A histidine on one of the target's strands sits beside a patch of aliphatic side chains, with an arginine and two lysines on neighboring helices. The target is PTS sugar transporter subunit IIA from Heyndrickxia, possibly a single domain of it, and the binder is a 94-residue minibinder that meets it mainly through two helices.

Target sequence: MDDGKRGAFNLKLITHRLLAANKNEALIELSNVMVDYNLLNDSGEFIKEVLMREKQGATLIDPEVALPHGEFEKLSNSAVVIGLSEHGILWEQDAGMVRIVILLAIKKNSQQDPGKTLVKKVIGKIADEKIMKNLKKAATEKDVIRLLS

Starting binder: EPLFEIYIEGGRLRIRFENLPDPSRERIDRFFKIFPDLFNILDEDGDGDLSEDEKEILENLFRRGLRNLTDSEVYRYARQALEAIRRYKRRRRR

A model of the two together, with the target as the first chain:
């Protein structure tokens, strides 16, 4: 099955239930999901890019929501990968427990990237205060996809 | 009277707080470090020109980050941040 021949592959939100207890574990889990979706061949370099950005300041957009992001040339396309944690993730010391991780993967050095449209749409959704309020109440992956699509 | 100044130093959006409480400073500082990244994602051409819809998205993100301010203060500071980034990107465009 070759979905890449025409570039007409429809990009969808990727969701994953996280088992991680901390930021590094969460990014490893989500990056491995990206490998499973053929967005990456190897997760190590991408994780490094995201962590380098996190060191400049934690990407907490809400006490329960983190927005890690990174630019990387070796992505197949830009993507949004959403991790959901039932038990919470210690993302930053002395901060609340993160339950929703919205990973924005941005393909570097690409002028025509259909995944970028999805990324921009999600940014618009998280800017909406009502959507963010409902996102924090969401119980299922289906609800999260509905709010952010 | 502005509560803080918005400027670019070393290619990064910076603020200088004058009268904000410490908990507000940390939240605002995190936001100001995220805001340029989101601007860059929205600005596909890299020319600093966003559509009106894209500007509104960033203003709403700014409002969420600075909800202790009045609506007019949020609008003013969001416009200052948008223009500072726009000027910076235009100067560095080839």

Every structure and every verdict on binding here is computed, not measured. Each mutant is made from the best design so far and compared with it. Substitutions are always in the binder.

Leu42, in the binder's first helix, rests against the target's Lys120. What is the expected effect of Leu42 to Gln? It is expected to diminish binding greatly, and it is dropped. No reliable pose emerges, perhaps because a polar amide is a poor partner for the hydrocarbon stem of the lysine.

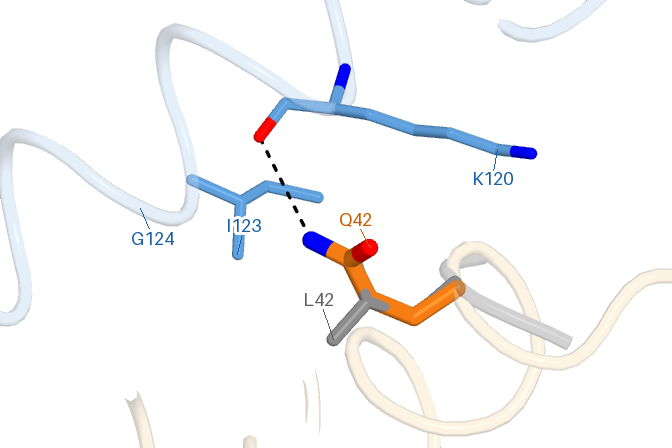
Leu42 to Gln, with the old side chain in gray, the new one in orange, and the target's Lys120, Ile123 and Gly124 in blue. Each close-up shows one of several predicted models, with close polar atoms joined by dashes; a bond that most other predictions lack is treated as absent in the text.

Asp37, in the same helix, forms a salt bridge with the target's Arg53 and a hydrogen bond to its His69. Does Asp37 to Glu improve or worsen binding? Neither; the prediction looks neutral, so Asp stays. Glu makes both interactions, though the binder's Lys33 loses a backbone hydrogen bond to Arg53. Either length of acid seems to fit.

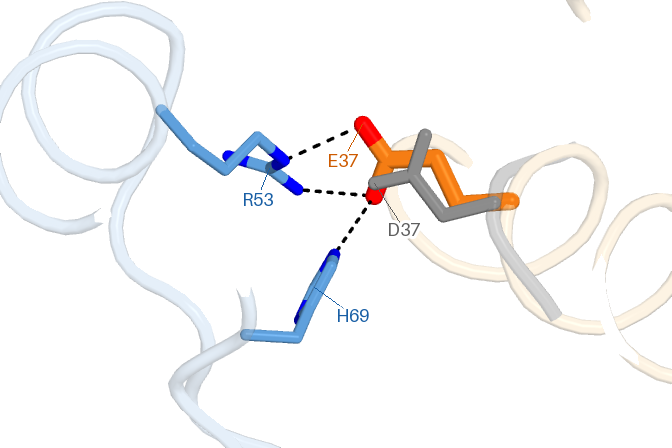
Asp37 to Glu, with the target's Arg53 and His69.

Leu61, in the second helix, lies against the target's Ile126 and Ala127. Should we expect Leu61 to Asp to boost binding? No, expect a steep decline, and the mutant is discarded. The complex cannot be modelled with confidence. A carboxylate on this nonpolar surface would probably give up water and gain no partner.

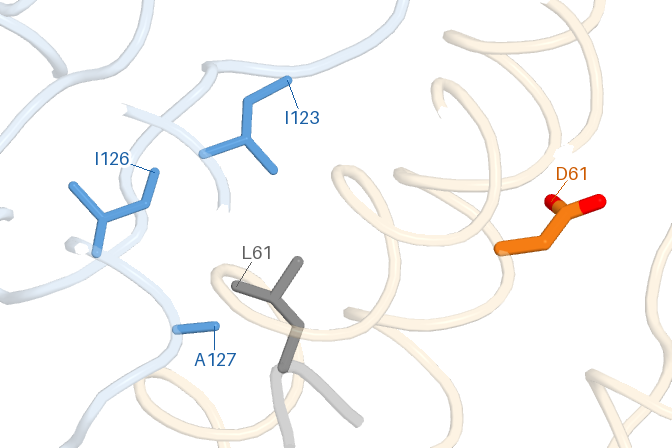
Leu61 to Asp, laid onto the earlier design's pose, with the target's Ile123, Ile126 and Ala127.

Would Asp37 to Arg together with Leu61 to Met, changing both the partner of Arg53 and His69 and the contact with Ile126 and Ala127, hurt the binder's grip? Yes, the pair is predicted to weaken it severely, and neither is kept. There is no dependable pose to inspect. A positive charge facing Arg53 is the likelier culprit, but the two effects cannot be separated.

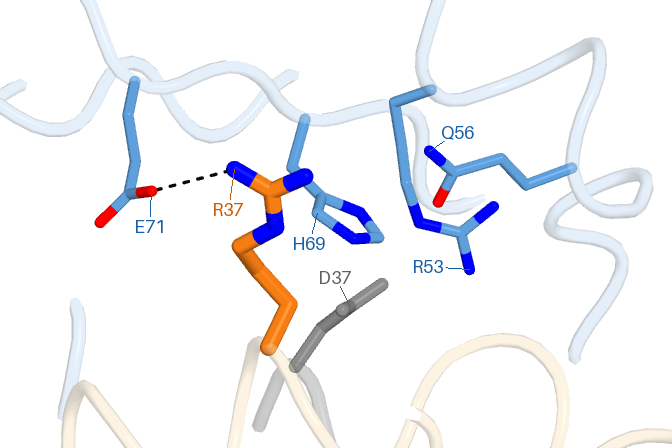
Asp37 to Arg, with the target's Arg53, Gln56, His69 and Glu71.

Leu42 touches Lys120, while Ile57, in the second helix, covers the target's Ile123 and Gly124. What should Leu42 to Val with Ile57 to Arg do? The pair is expected to diminish binding and is set aside. Val42 touches Ile123 in place of Lys120, and Arg57 keeps only Gly124. Poorer nonpolar packing may be the cause, from either substitution or both.

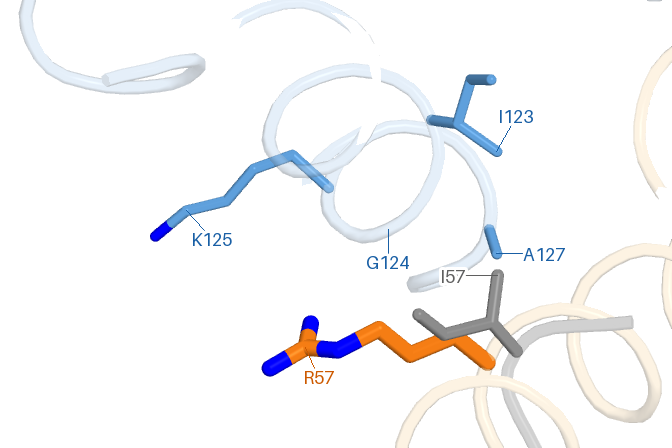
Ile57 to Arg, with the target's Ile123, Gly124, Lys125 and Ala127.

Does Leu42 to Lys, again at the contact with Lys120, improve or worsen binding? It worsens predicted binding sharply, so Leu stays. No trustworthy pose is found. Like Gln, Lys puts a polar tip where leucine was, and it may also repel Lys120.

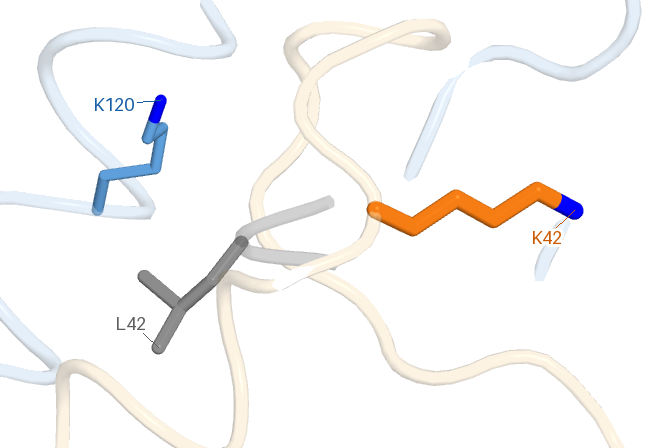
Leu42 to Lys, laid onto the earlier design's pose, with the target's Lys120.

Pro36, in the first helix, has no lasting contact with the target. Should we expect Pro36 to Val to boost binding? Yes, a large boost is predicted, and this becomes the best design so far. Val36 makes no consistent contact either, but the binder's Arg30 moves from the target's Leu60 to its Gln56 and Gly57, and hydrogen bonds to the backbone of Lys55. Proline lacks a backbone NH, so replacing it plausibly lets the helix sit better.

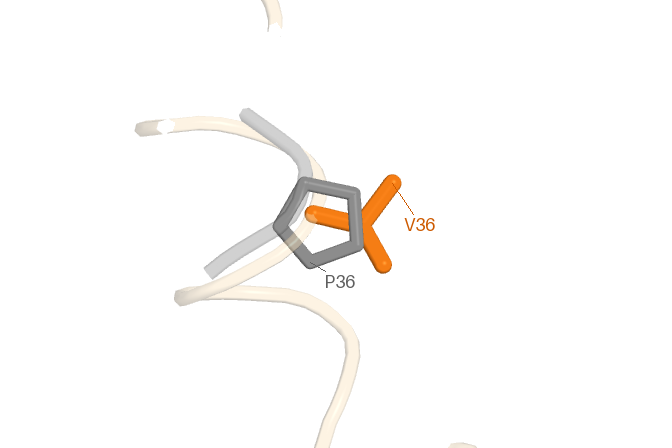
Pro36 to Val, with no target residue near enough to be drawn.

Phe31, in the first helix, also lacks a regular partner on the target. Would Phe31 to Gln hurt the grip? Yes, it is predicted to weaken binding, and Phe is retained. Gln31 gains a hydrogen bond to the backbone of Leu60, while Arg30 lets go of Lys55 and Gln56. The ring may help position the helix in a way that one hydrogen bond cannot replace.

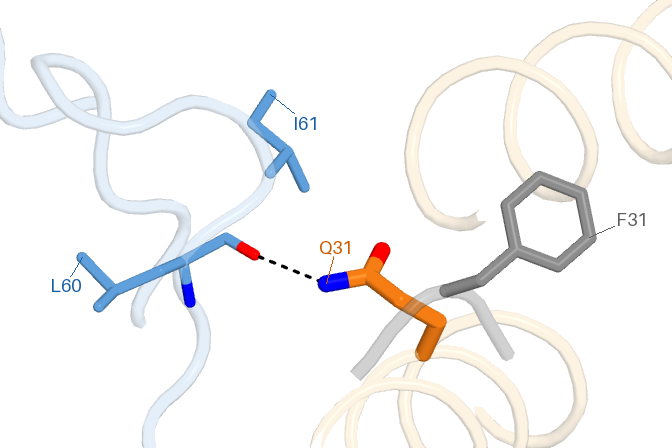
Phe31 to Gln, with the old binder laid onto the new pose beside the target's Leu60 and Ile61.

With Val36 in place, Leu42 touches both Lys120 and Ile123. What is the expected effect of Leu42 to Gln now? It is expected to diminish binding greatly, and it is again dropped. This time there is a pose to read: Gln42 stays against Lys120 but loses Ile123, which suggests that the position needs leucine's nonpolar bulk.

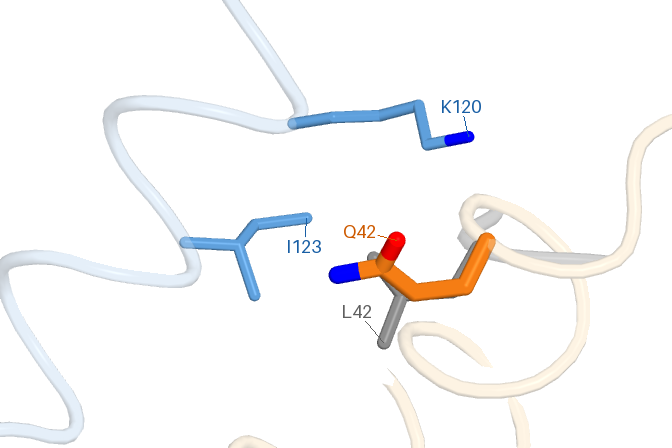
Leu42 to Gln, with the target's Lys120 and Ile123.

Ile41, in the first helix, nestles against the target's Ile106 and Ile123. Does Ile41 to Arg improve or worsen binding? It makes predicted binding much worse and is not kept. The binder shifts, and Arg41 leaves Ile123 to lie along His69 and form a salt bridge with the target's Glu71, close to the like charge of Arg53. The new ion pair apparently cannot pay for the disturbed packing.

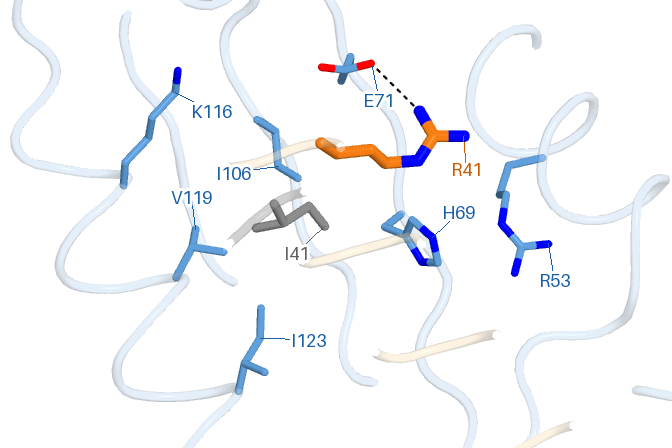
Ile41 to Arg, with the target's Arg53, His69, Glu71, Ile106, Lys116, Val119 and Ile123.

Glu54, in the second helix, forms a salt bridge with Lys120. Should we expect Glu54 to Arg to boost binding? No, expect essentially no change, so Glu remains. Arg54 now places a positive charge near Lys120, yet other contacts hold. The salt bridge evidently adds little, perhaps because water screens charges here.

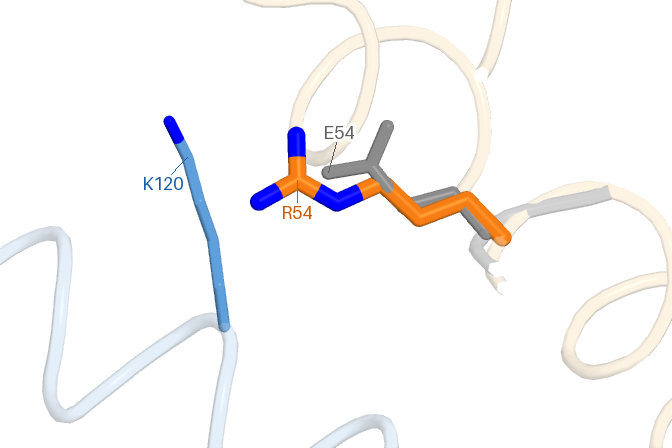
Glu54 to Arg, with the target's Lys120.

Ile34, in the first helix, leans on the target's Thr59, and Glu54 still pairs with Lys120. Would Ile34 to Val with Glu54 to Phe hurt the grip? No, the pair is predicted to improve it, and this becomes the best design so far. Val34 keeps Thr59, and Phe54 lies against Lys120. The binder's Phe31 now reaches the target's Ile61, and Arg12, on a binder strand, hydrogen bonds to Gln56. A ring may suit the lysine's stem, or the smaller valine may let the helix settle; neither can be credited alone.

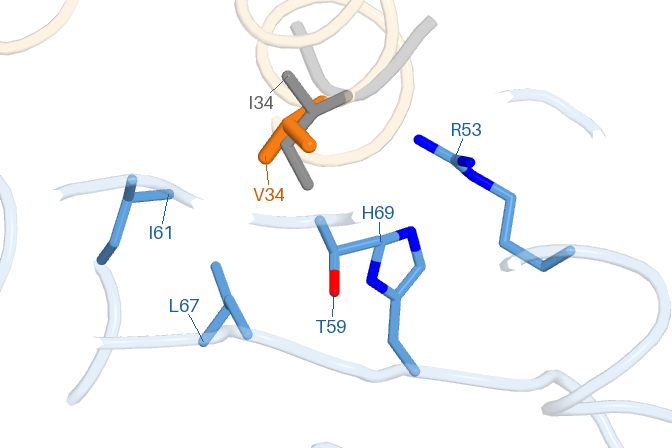
Ile34 to Val, with the target's Arg53, Thr59, Ile61, Leu67 and His69.

Glu44, in the loop between the helices, lies along Lys120 and forms a salt bridge with it. What is the expected effect of Glu44 to Asp? It is expected to diminish binding greatly, so Glu stays. Asp44 pairs with both Lys116 and Lys120, but Phe54 comes off Lys120, Ile57 off Ile123 and Arg12 off Gln56. The shorter acid may draw the lysine or the loop out of position.

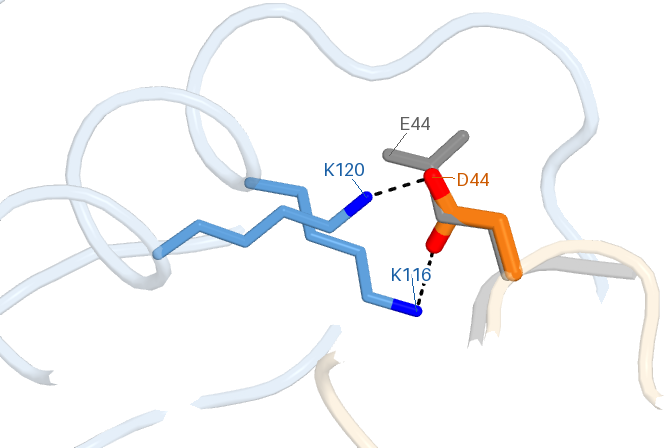
Glu44 to Asp, with the target's Lys116 and Lys120.

Lys33, in the first helix, hydrogen bonds to the backbone of Gln56, and Ile41 touches Ile106 and Ile123. Does Lys33 to Val with Ile41 to Val improve or worsen binding? Neither; the pair looks neutral in the prediction and is not adopted. Val33 only grazes Arg53, Val41 keeps just Ile123, and Arg30 gains a salt bridge with the target's Glu92. The lost contacts may be minor, or the changes may offset each other.

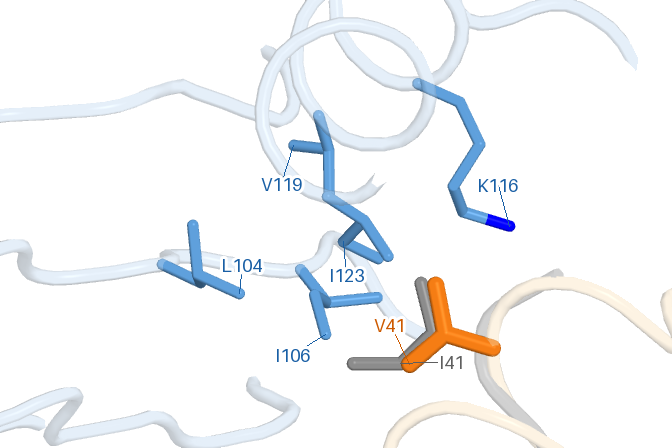
Ile41 to Val, with the target's Leu104, Ile106, Lys116, Val119 and Ile123.

Phe31 now rests on the target's Ile61. Should we expect Phe31 to Gln to boost binding in this setting? No, expect a steep decline, and Phe is kept. Gln31 merely brushes Leu60. The penalty is larger than before, probably because the ring now has a nonpolar contact to lose.

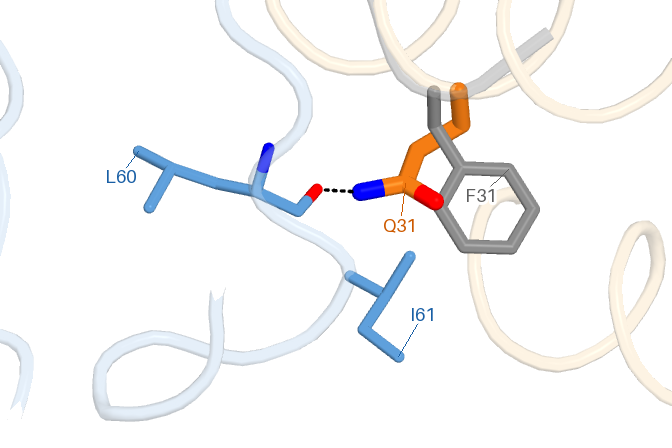
Phe31 to Gln, with the target's Leu60 and Ile61.

The best design overall carries Ile34 to Val, Pro36 to Val and Glu54 to Phe. Its interface is modelled with confidence, and it is predicted to bind far better than the starting binder.

Final binder: EPLFEIYIEGGRLRIRFENLPDPSRERIDRFFKVFVDLFNILDEDGDGDLSEDFKEILENLFRRGLRNLTDSEVYRYARQALEAIRRYKRRRRR

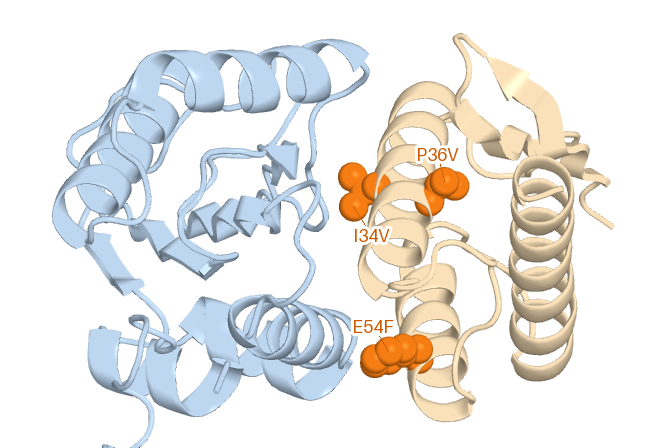
The whole final complex, with the target in pale blue, the binder in pale orange and the side chains that differ from the start as orange spheres.

The predictions favor a nonpolar face over the target's Ile106, Ile123 and Ala127, supplied by the binder's Ile41, Leu42, Ile57 and Leu61, along with Leu38, which was never varied. They also favor Phe31 beside the target's Ile61. Around this face, they favor Asp or Glu at binder position 37 for Arg53 and His69, and the longer Glu at position 44 for Lys120. Position 54 needs no acid, and Phe there is favored in combination with Val34. Valine is preferred to proline at position 36, even without touching the target.

The substitutions to avoid, by these predictions, are polar or charged side chains at binder positions 31, 41, 42 and 61, a shorter acid at 44, and possibly arginine at 37 or 57, each tried only in a pair. On this surface, a new hydrogen bond or salt bridge is not predicted to make up for lost nonpolar packing.